# Reshaping a minibinder against a Bacillales methyltransferase

The starting design is a 90-residue minibinder that lays three helices and a strand against a methyltransferase from Bacillales.

Target: MIRSDLGICIGSTHALGGLDTTLQAMKRLVNKNGYILIGEGYWKQRPCSEYLQALGGAAESDLKSHAENVIVAEELGMIPLWSYVANEDDWDDYEWLYSSSIENYCHENPDDPDCDAMLARIRSWRRTYLRWGRDTLGFGLYLFRNS

Starting binder: VRLDEPIEVKNANGNSYRINVDVEDDDDEINEEFVIKLYKEIKKQLKELVKKSKSLNLLKSLMGLDDDDDVDFLDLIGFFNVFAFIRRDR

Predicted starting complex, target first:
């Protein structure tokens, strides 16, 4: 089996069965002393029930804290080297690109039959972000050395 | 370190897009500095793809919105879902 020198999983750990499962896979797939870059959500503070409901029935257990995201990797023997958390401008840059791109597309293509549904979705998401997400939801990048 | 092939970007529905990234580094090594620069370049190119898209299907794919009935909020907070493995040139 040929291993890699860098493994990257940003925003996708849930598709692999969660952060712990993803890190275990990275430990096998990345060379000793190679690097693992993880992007993972975290709660800045405990989410209120209204926010969780607006997210489509999310649970507090769906995400960890910033510290817990690092600790999981340490417990697997990885060395944390660096982290970066999205600040409010990073979040606004991402979220406004997200909604404005759909708004602009649908303005320019009003006959596309998918636009009404897509506009409803991004407008609901935007409101949820503005009311709760900006203060509650974080996103971290975490760089580990595999050992 | 130069990447010899495009990076595949996948969303939660398994759709993929290929991007070309050219990150030059004094040391020709994969280290902390290289990884940070690589991420910033990937993010920049994905943002440019979104801004220049002329297709609703492409926008939906880049943003993880392909499946209307089963959108998981974890897909929407992913900051451009990226899954990749990279090897040093020999």
């Amino acid at each position: 089996m040929i291993r890699s020198d860098l493994g990257i999983c940003i925003g996708s750990t849930h598709a692999l069965g969660g952060l712990d499962t993803t890190l275990q896979a990275m430990k096998r797939l990345v060379n000793k002393n190679g690097y693992i870059l993880i992007g993972e959500g975290y709660w800045k503070q405990r989410p209120c029930s209204e926010y969780l409901q607006a997210l489509g029935g999310a649970a507090e257990s769906d995400l960890k804290s910033h510290a817990e995201n690092v600790i999981v990797a340490e417990e697997l023997g990885m060395i944390p080297l660096w982290s970066y958390v999205a600040n409010e401008d990073d979040w606004d840059d991402y979220e406004w690109l997200y909604s404005s791109s759909i708004e602009n597309y649908c303005h320019e293509n009003p006959d596309d039959p998918d636009c009404d549904a897509m506009l409803a979705r991004i407008r609901s998401w935007r409101r949820t972000y503005l009311r709760w997400g900006r203060d509650t939801l974080g996103f971290g990048l975490y760089l580990f050395r595999n050992s | 370190v130069r990447l010899d092939e495009p990076i595949e970007v996948k969303n939660a529905n398994g759709n993929s897009y290929r991007i070309n990234v050219d990150v030059e580094d004094d040391d020709d090594e994969i280290n902390e500095e290289f990884v940070i620069k690589l991420y910033k370049e990937i993010k920049k190119q994905l943002k440019e793809l979104v801004k220049k898209s002329k297709s609703l299907n492409l926008l939906k794919s880049l943003m993880g919105l392909d499946d209307d009935d089963d959108v998981d909020f974890l897909d929407l907070i992913g900051f451009f879902n990226v899954f990749a493995f990279i090897r040093r040139d020999r």

The binder's strand, residues 82 to 86, pairs with the target strand running from Asp5 to Ile10. Its first helix covers hydrophobic strand residues, including target Leu6, Leu37 and Leu143. The second rests against target Tyr98, Ile102 and Tyr105, while the short third helix reaches target Trp91 and Trp125.

Every structure and every effect on binding here is computed, with nothing measured. Each design modifies the best so far, the incumbent, and substitutions always refer to the binder.

## Design 1

The substitutions are p.Glu32Ala, in the first helix against target Leu81 and Leu143, and p.Ala84Val, whose backbone pairs with target Ile8. Computationally, this binder compares favorably with the start and becomes the incumbent.

Binder Val84 keeps the pairing and adds side-chain packing on Ile8, while Ala32 only grazes the target. Valine suits strands, and removing a charge beside leucines may also help, so the credit cannot be divided.

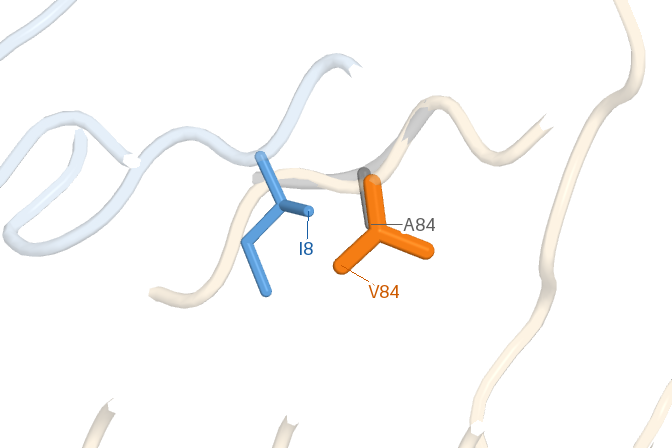
The p.Ala84Val site beside target Ile8, with the old side chain gray, the new one orange and target residues blue. Here and below, any dashes link polar atoms that lie close in one sampled model; a bond that most other predictions lack is treated as absent in the text.

## Design 2

Here p.Val35Gln replaces a first-helix valine nestled among target Leu6, Tyr35, Leu37 and Leu143, and p.Arg88Asn alters a loop residue whose backbone bonds to target Asp5. Predicted affinity falls sharply.

The model cannot place this binder reliably. A polar amide in that greasy patch is a plausible cause.

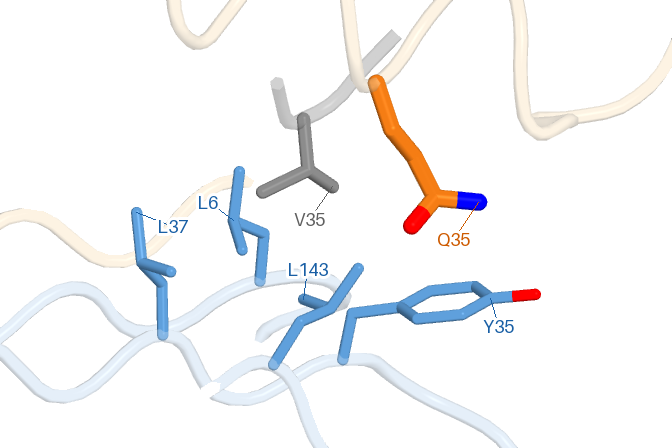
The p.Val35Gln variant laid onto the earlier pose, with target Leu6, Tyr35, Leu37 and Leu143.

## Design 3

This design combines p.Ile30Thr and p.Asp67Thr, at loop residues touching target Tyr35 and Arg121 respectively, with p.Val84Leu over target Ile8. The modelled complex forms far less readily.

Binder Thr30 loses steady contact and Thr67 lacks the backbone bond to Arg121. Leu84 still pairs and packs with Ile8, though leucine's lower preference for strands may add to the cost.

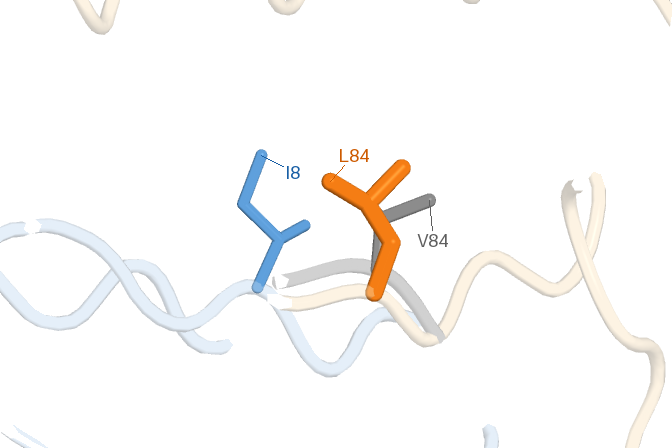
The p.Val84Leu site beside target Ile8.

## Design 4

In the first helix, p.Leu38Met changes a residue skimming target Leu6 and Ile8. It comes with p.Val71Asp, in a loop against target Arg121, and p.Ile86Gln, paired with target Asp5 and Leu6. The predicted effect is unfavorable.

Binder Met38 packs on Leu6 and Gln86 retains its contacts, but Asp71 drifts from Arg121 despite their opposite charges. Glutamine may cover Leu6 less well than isoleucine.

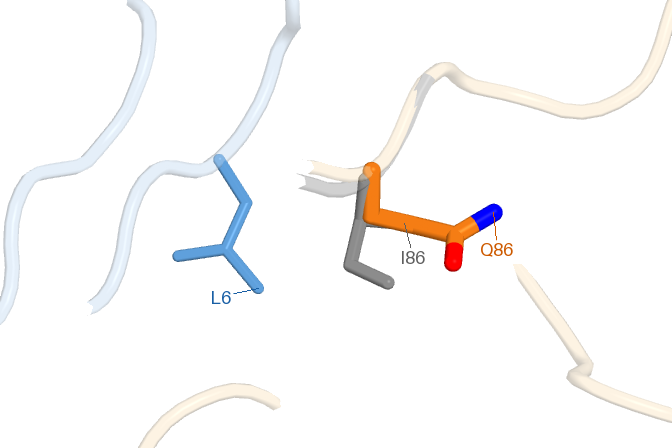
The p.Ile86Gln site beside target Leu6.

## Design 5

The pair p.Lys51Asn and p.Leu56Val alters a first-helix contact with target Leu97 and a second-helix contact with target Tyr105, Asp114 and Met118. Computationally, the binder compares very unfavorably with the incumbent.

Binder Asn51 lets go of Leu97, and Val56 retains only Tyr105. Both side chains are shorter and less comfortable in helices, which probably loosens this flank.

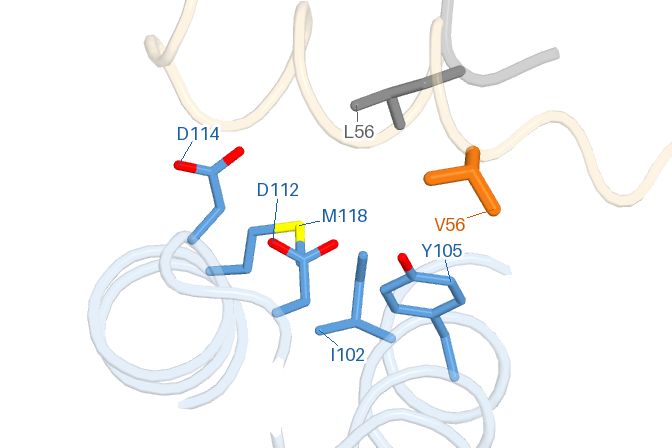
The p.Leu56Val site with target Ile102, Tyr105, Asp112, Asp114 and Met118.

## Design 6

Next come p.Ala12Ser, in a loop against target Ser12; p.Leu74Glu, in the third helix against target His14 and Leu63; and p.Val82Ala, paired with and packed on target Ile10. Predicted affinity falls.

Binder Ser12 keeps its contact. Glu74 loses Leu63, and Ala82 gains a backbone bond to target Ser12 but stops packing on Ile10. Lost hydrophobic cover is the likely cost.

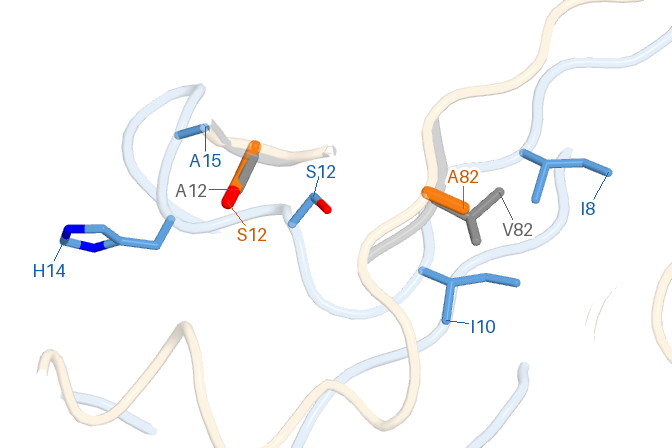
The p.Val82Ala and p.Ala12Ser sites with target Ile8, Ile10, Ser12, His14 and Ala15.

## Design 7

Two peripheral residues change through p.Asn31Glu and p.Ile42Leu, which brush target Tyr35 and Ile8 respectively. With them, p.Leu56Gln replaces the leucine against target Tyr105, Asp114 and Met118. The complex is predicted to form much less readily.

Binder Glu31 hydrogen-bonds to Tyr35, but neither Leu42 nor Gln56 holds a steady contact. Together with design 5, this suggests position 56 needs both reach and hydrophobicity.

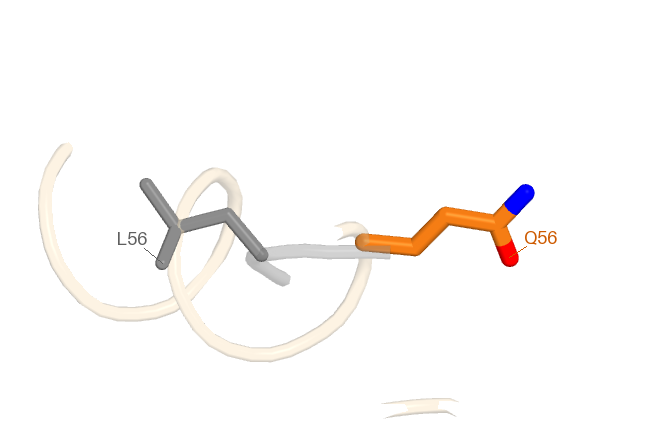
The p.Leu56Gln site with the old binder laid onto the new pose, and no target residue close enough to draw.

## Design 8

Both p.Val35Phe and p.Leu38Arg sit in the first helix, where the valine meets target Leu6, Tyr35, Leu37 and Leu143 and the leucine skims target Leu6 and Ile8. The computed effect is strongly unfavorable.

No dependable binding arrangement emerges. The ring may crowd the patch, and arginine brings a charge near hydrophobic residues.

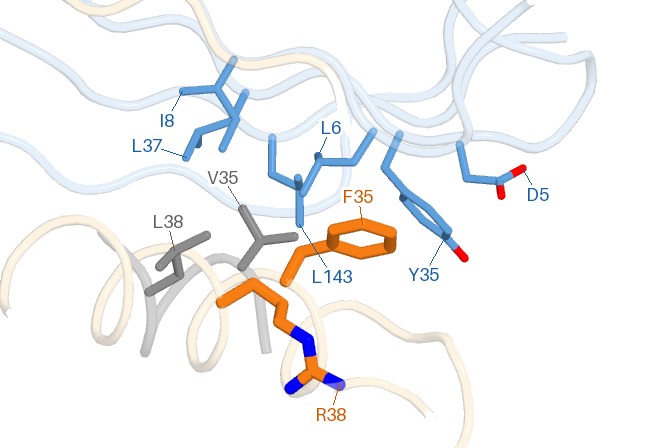
The p.Val35Phe and p.Leu38Arg sites with target Asp5, Leu6, Ile8, Tyr35, Leu37 and Leu143.

## Design 9

With p.Lys47Leu, the first helix swaps a lysine that salt-bridges target Asp93 and lies on target Leu97, while p.Lys54Leu changes a loop residue grazing target Tyr105. Computationally, the binder fares far worse than the incumbent.

Binder Leu54 picks up Leu97, but Leu47 holds neither former partner. Lysine probably suits position 47 by offering both a charged tip and a greasy stem.

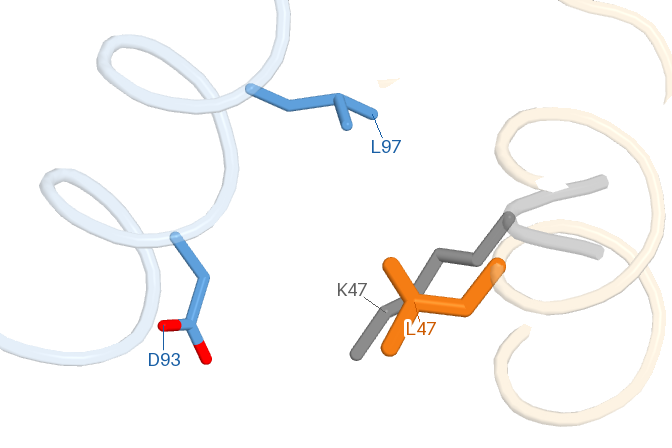
The p.Lys47Leu site with target Asp93 and Leu97.

## Design 10

Around the start of the first helix, p.Asn31Val and p.Ala32Ile replace residues lightly touching target Tyr35, and p.Ile36Tyr replaces one against target Trp82. Predicted affinity drops steeply.

All three new side chains pack on the target, yet binder Val35 loses target Leu6 and Tyr35, and binder Tyr39 loses target Ile10. The added bulk seems to shift the helix off its seat.

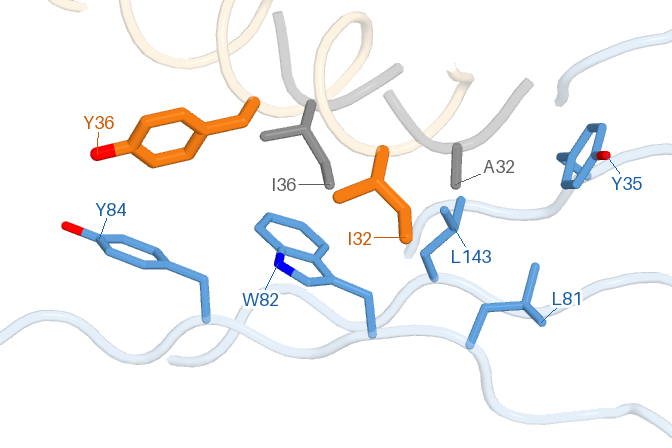
The p.Ala32Ile and p.Ile36Tyr sites with target Tyr35, Leu81, Trp82, Tyr84 and Leu143.

## Design 11

In the second helix, p.Leu59Tyr faces target Ser101, Ile102 and Tyr105, and p.Met63Thr faces target Tyr98. They accompany p.Leu74Lys, against target His14 and Leu63. The modelled complex forms less readily.

Binder Tyr59 and Thr63 keep those partners, but Lys74 loses Leu63, as glutamate did. A charge of either sign appears ill-suited there.

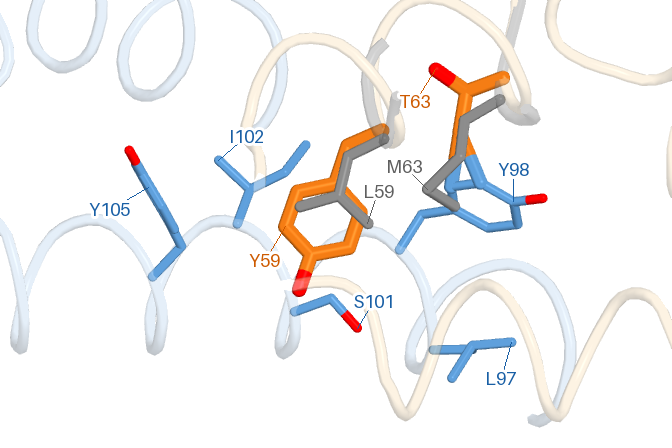
The p.Leu59Tyr and p.Met63Thr sites with target Leu97, Tyr98, Ser101, Ile102 and Tyr105.

## Design 12

This design joins p.Ile30Leu, against target Tyr35; p.Phe83Ile, in the strand against target Cys9 and Leu16; and p.Arg88Leu, backbone-bonded to target Asp5. The predicted effect is favorable, and all three carry forward in the new incumbent.

Binder Leu30 adds packing on Asp5, Ile83 exchanges Cys9 for target Ser12, and Leu88 preserves its bond. Isoleucine's preference for strands may help, although no substitution is isolated.

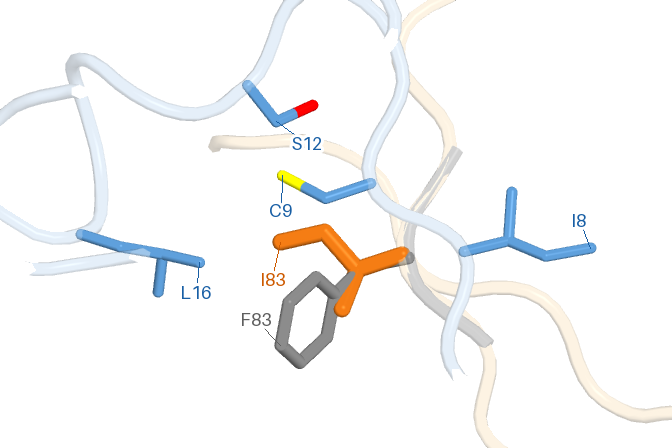
The p.Phe83Ile site with target Ile8, Cys9, Ser12 and Leu16.

## Design 13

Here p.Val35Ile sits in the patch around target Leu37, p.Lys60Glu against target Met118, and p.Val84Pro against target Ile8. Computationally, the binder compares very poorly with the incumbent.

All three keep their partners, so their contacts do not explain the drop. Proline lacks a backbone NH and may strain the strand, while even isoleucine could crowd position 35.

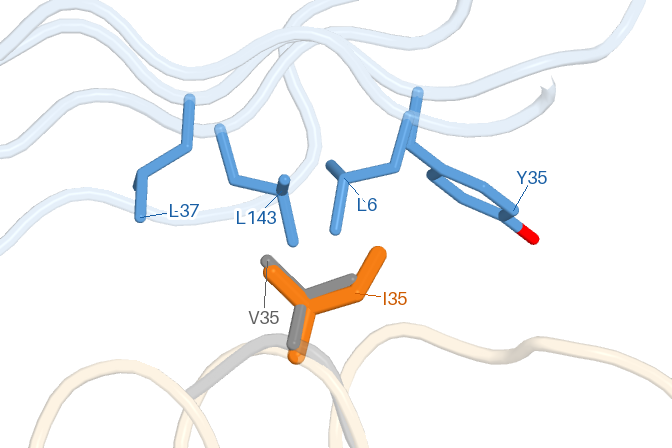
The p.Val35Ile site with target Leu6, Tyr35, Leu37 and Leu143.

## Design 14

The substitutions are p.Ile36Met, against target Trp82 and Leu143; p.Met63Lys, against target Tyr98; and p.Phe85Ile, whose ring spans target Ser4, Gly7, Met26, Leu29 and Val30. Predicted affinity declines.

Binder Lys63 gains a hydrogen bond to target Tyr94 and a salt bridge to target Glu95. However, Met36 loses both partners and Ile85 keeps only Met26. The lost packing apparently outweighs the polar gains.

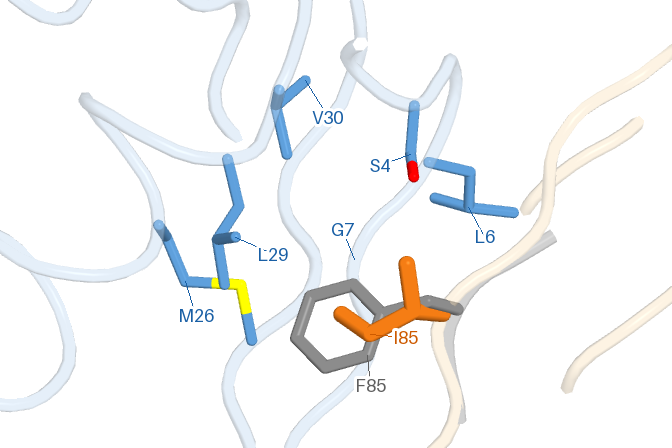
The p.Phe85Ile site with target Ser4, Leu6, Gly7, Met26, Leu29 and Val30.

## Design 15

With p.Asp75Glu, hydrogen-bonded to target His14, and p.Arg87Tyr, against target Ile2, comes p.Phe79Ile, in a loop among target Ala86, Asp90, Trp91, Tyr94 and Phe139. The complex is predicted to form less readily.

Binder Tyr87 extends its packing, but Glu75 loses the hydrogen bond and Ile79 retains only Tyr94 and Phe139. Isoleucine may be too short for this pocket.

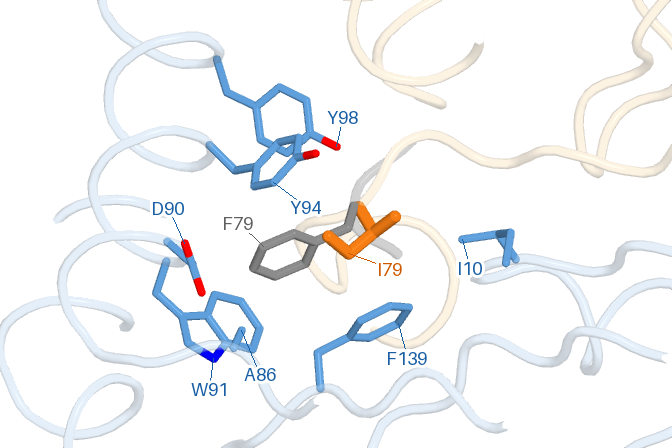
The p.Phe79Ile site with target Ala86, Asp90, Trp91, Tyr94 and Phe139.

## Design 16

That same pocket receives p.Phe79Met, alongside p.Ala32Pro, grazing target Tyr35 and Leu143, and p.Val71Asp, against target Arg121. There is essentially no predicted effect, and the incumbent stays.

Binder Met79 reaches Asp90 as well as Tyr94 and Phe139, so a long, flexible chain may partly replace the ring. Pro32 packs more fully on both neighbours, while Asp71 only brushes Arg121.

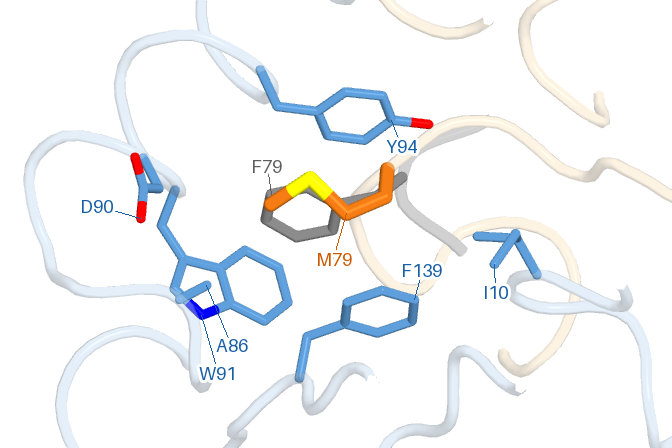
The p.Phe79Met site with target Ala86, Asp90, Trp91, Tyr94 and Phe139.

## Design 17

This design carries p.Ala12Leu, against target Ser12; p.Leu65Ile, in a loop against target Tyr98 and Met118; and p.Val84Ile, against target Ile8. Computationally, it binds comparably to the incumbent and is not kept.

Each new residue retains its partners. Isoleucine shares valine's branching near the backbone, which may explain why position 84 appears to tolerate it.

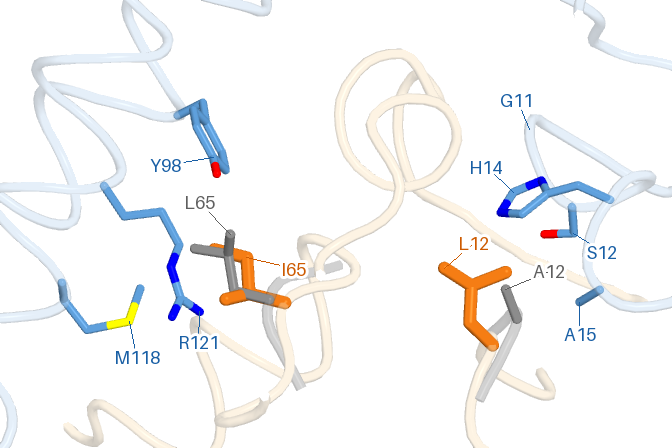
The p.Leu65Ile and p.Ala12Leu sites with target Ser12, His14, Tyr98, Met118 and Arg121.

## Design 18

The substitutions p.Ala12Ser, against target Ser12, and p.Leu65Ile, against target Tyr98 and Met118, accompany p.Phe73Trp, in the third helix among target Leu55, Ala58, Asp62 and Trp125. Predicted affinity rises, and all three are kept.

Binder Trp73 holds those partners and adds target Trp43 and Leu63. Ser12 keeps its contact and Ile65 retains only Met118, so the larger ring is the likeliest contributor, though it is never tested alone.

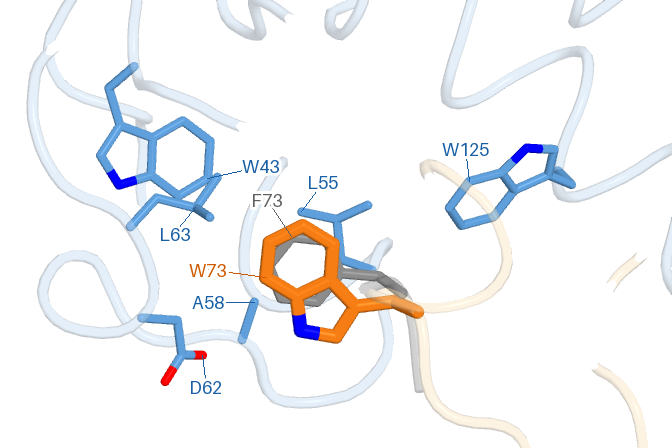
The p.Phe73Trp site with target Trp43, Leu55, Ala58, Asp62, Leu63 and Trp125.

## What the target wants

Design 18 is the overall best, combining the substitutions of designs 1, 12 and 18. It is predicted to bind far better than the start, with a confidently modelled interface.

Final binder: VRLDEPIEVKNSNGNSYRINVDVEDDDDELNAEFVIKLYKEIKKQLKELVKKSKSLNLLKSLMGIDDDDDVDWLDLIGFFNVIVFIRLDR

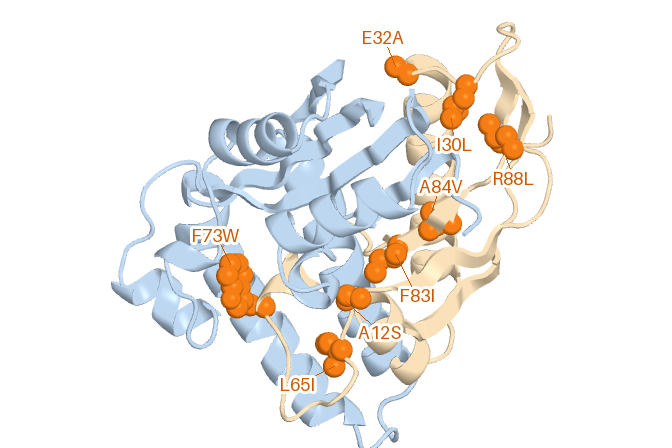
The final complex, with the target pale blue, the binder pale orange and side chains that differ from the start as orange spheres.

Because substitutions come in groups, each preference is an inference. The predictions favor a binder strand paired with target residues 5 to 10, with valine at binder position 82, isoleucine at 83 and valine or isoleucine at 84. Large side chains suit the broad pockets: tryptophan at binder position 73, phenylalanine at 85, and phenylalanine or perhaps methionine at 79.

Elsewhere on the binder, they favor Val35 and Ile36 over the target's hydrophobic strands, Leu56 against target Tyr105 and Met118, and Leu74 against target Leu63. Binder Lys47 and Asp75 supply polar links to target Asp93 and His14.

The predictions argue against proline or leucine at binder position 84, charge at 74, shorter or polar residues at 56, and larger or polar ones at 35. They also discourage adding bulk all around the start of the first helix, where new contacts appear to come at the expense of established ones.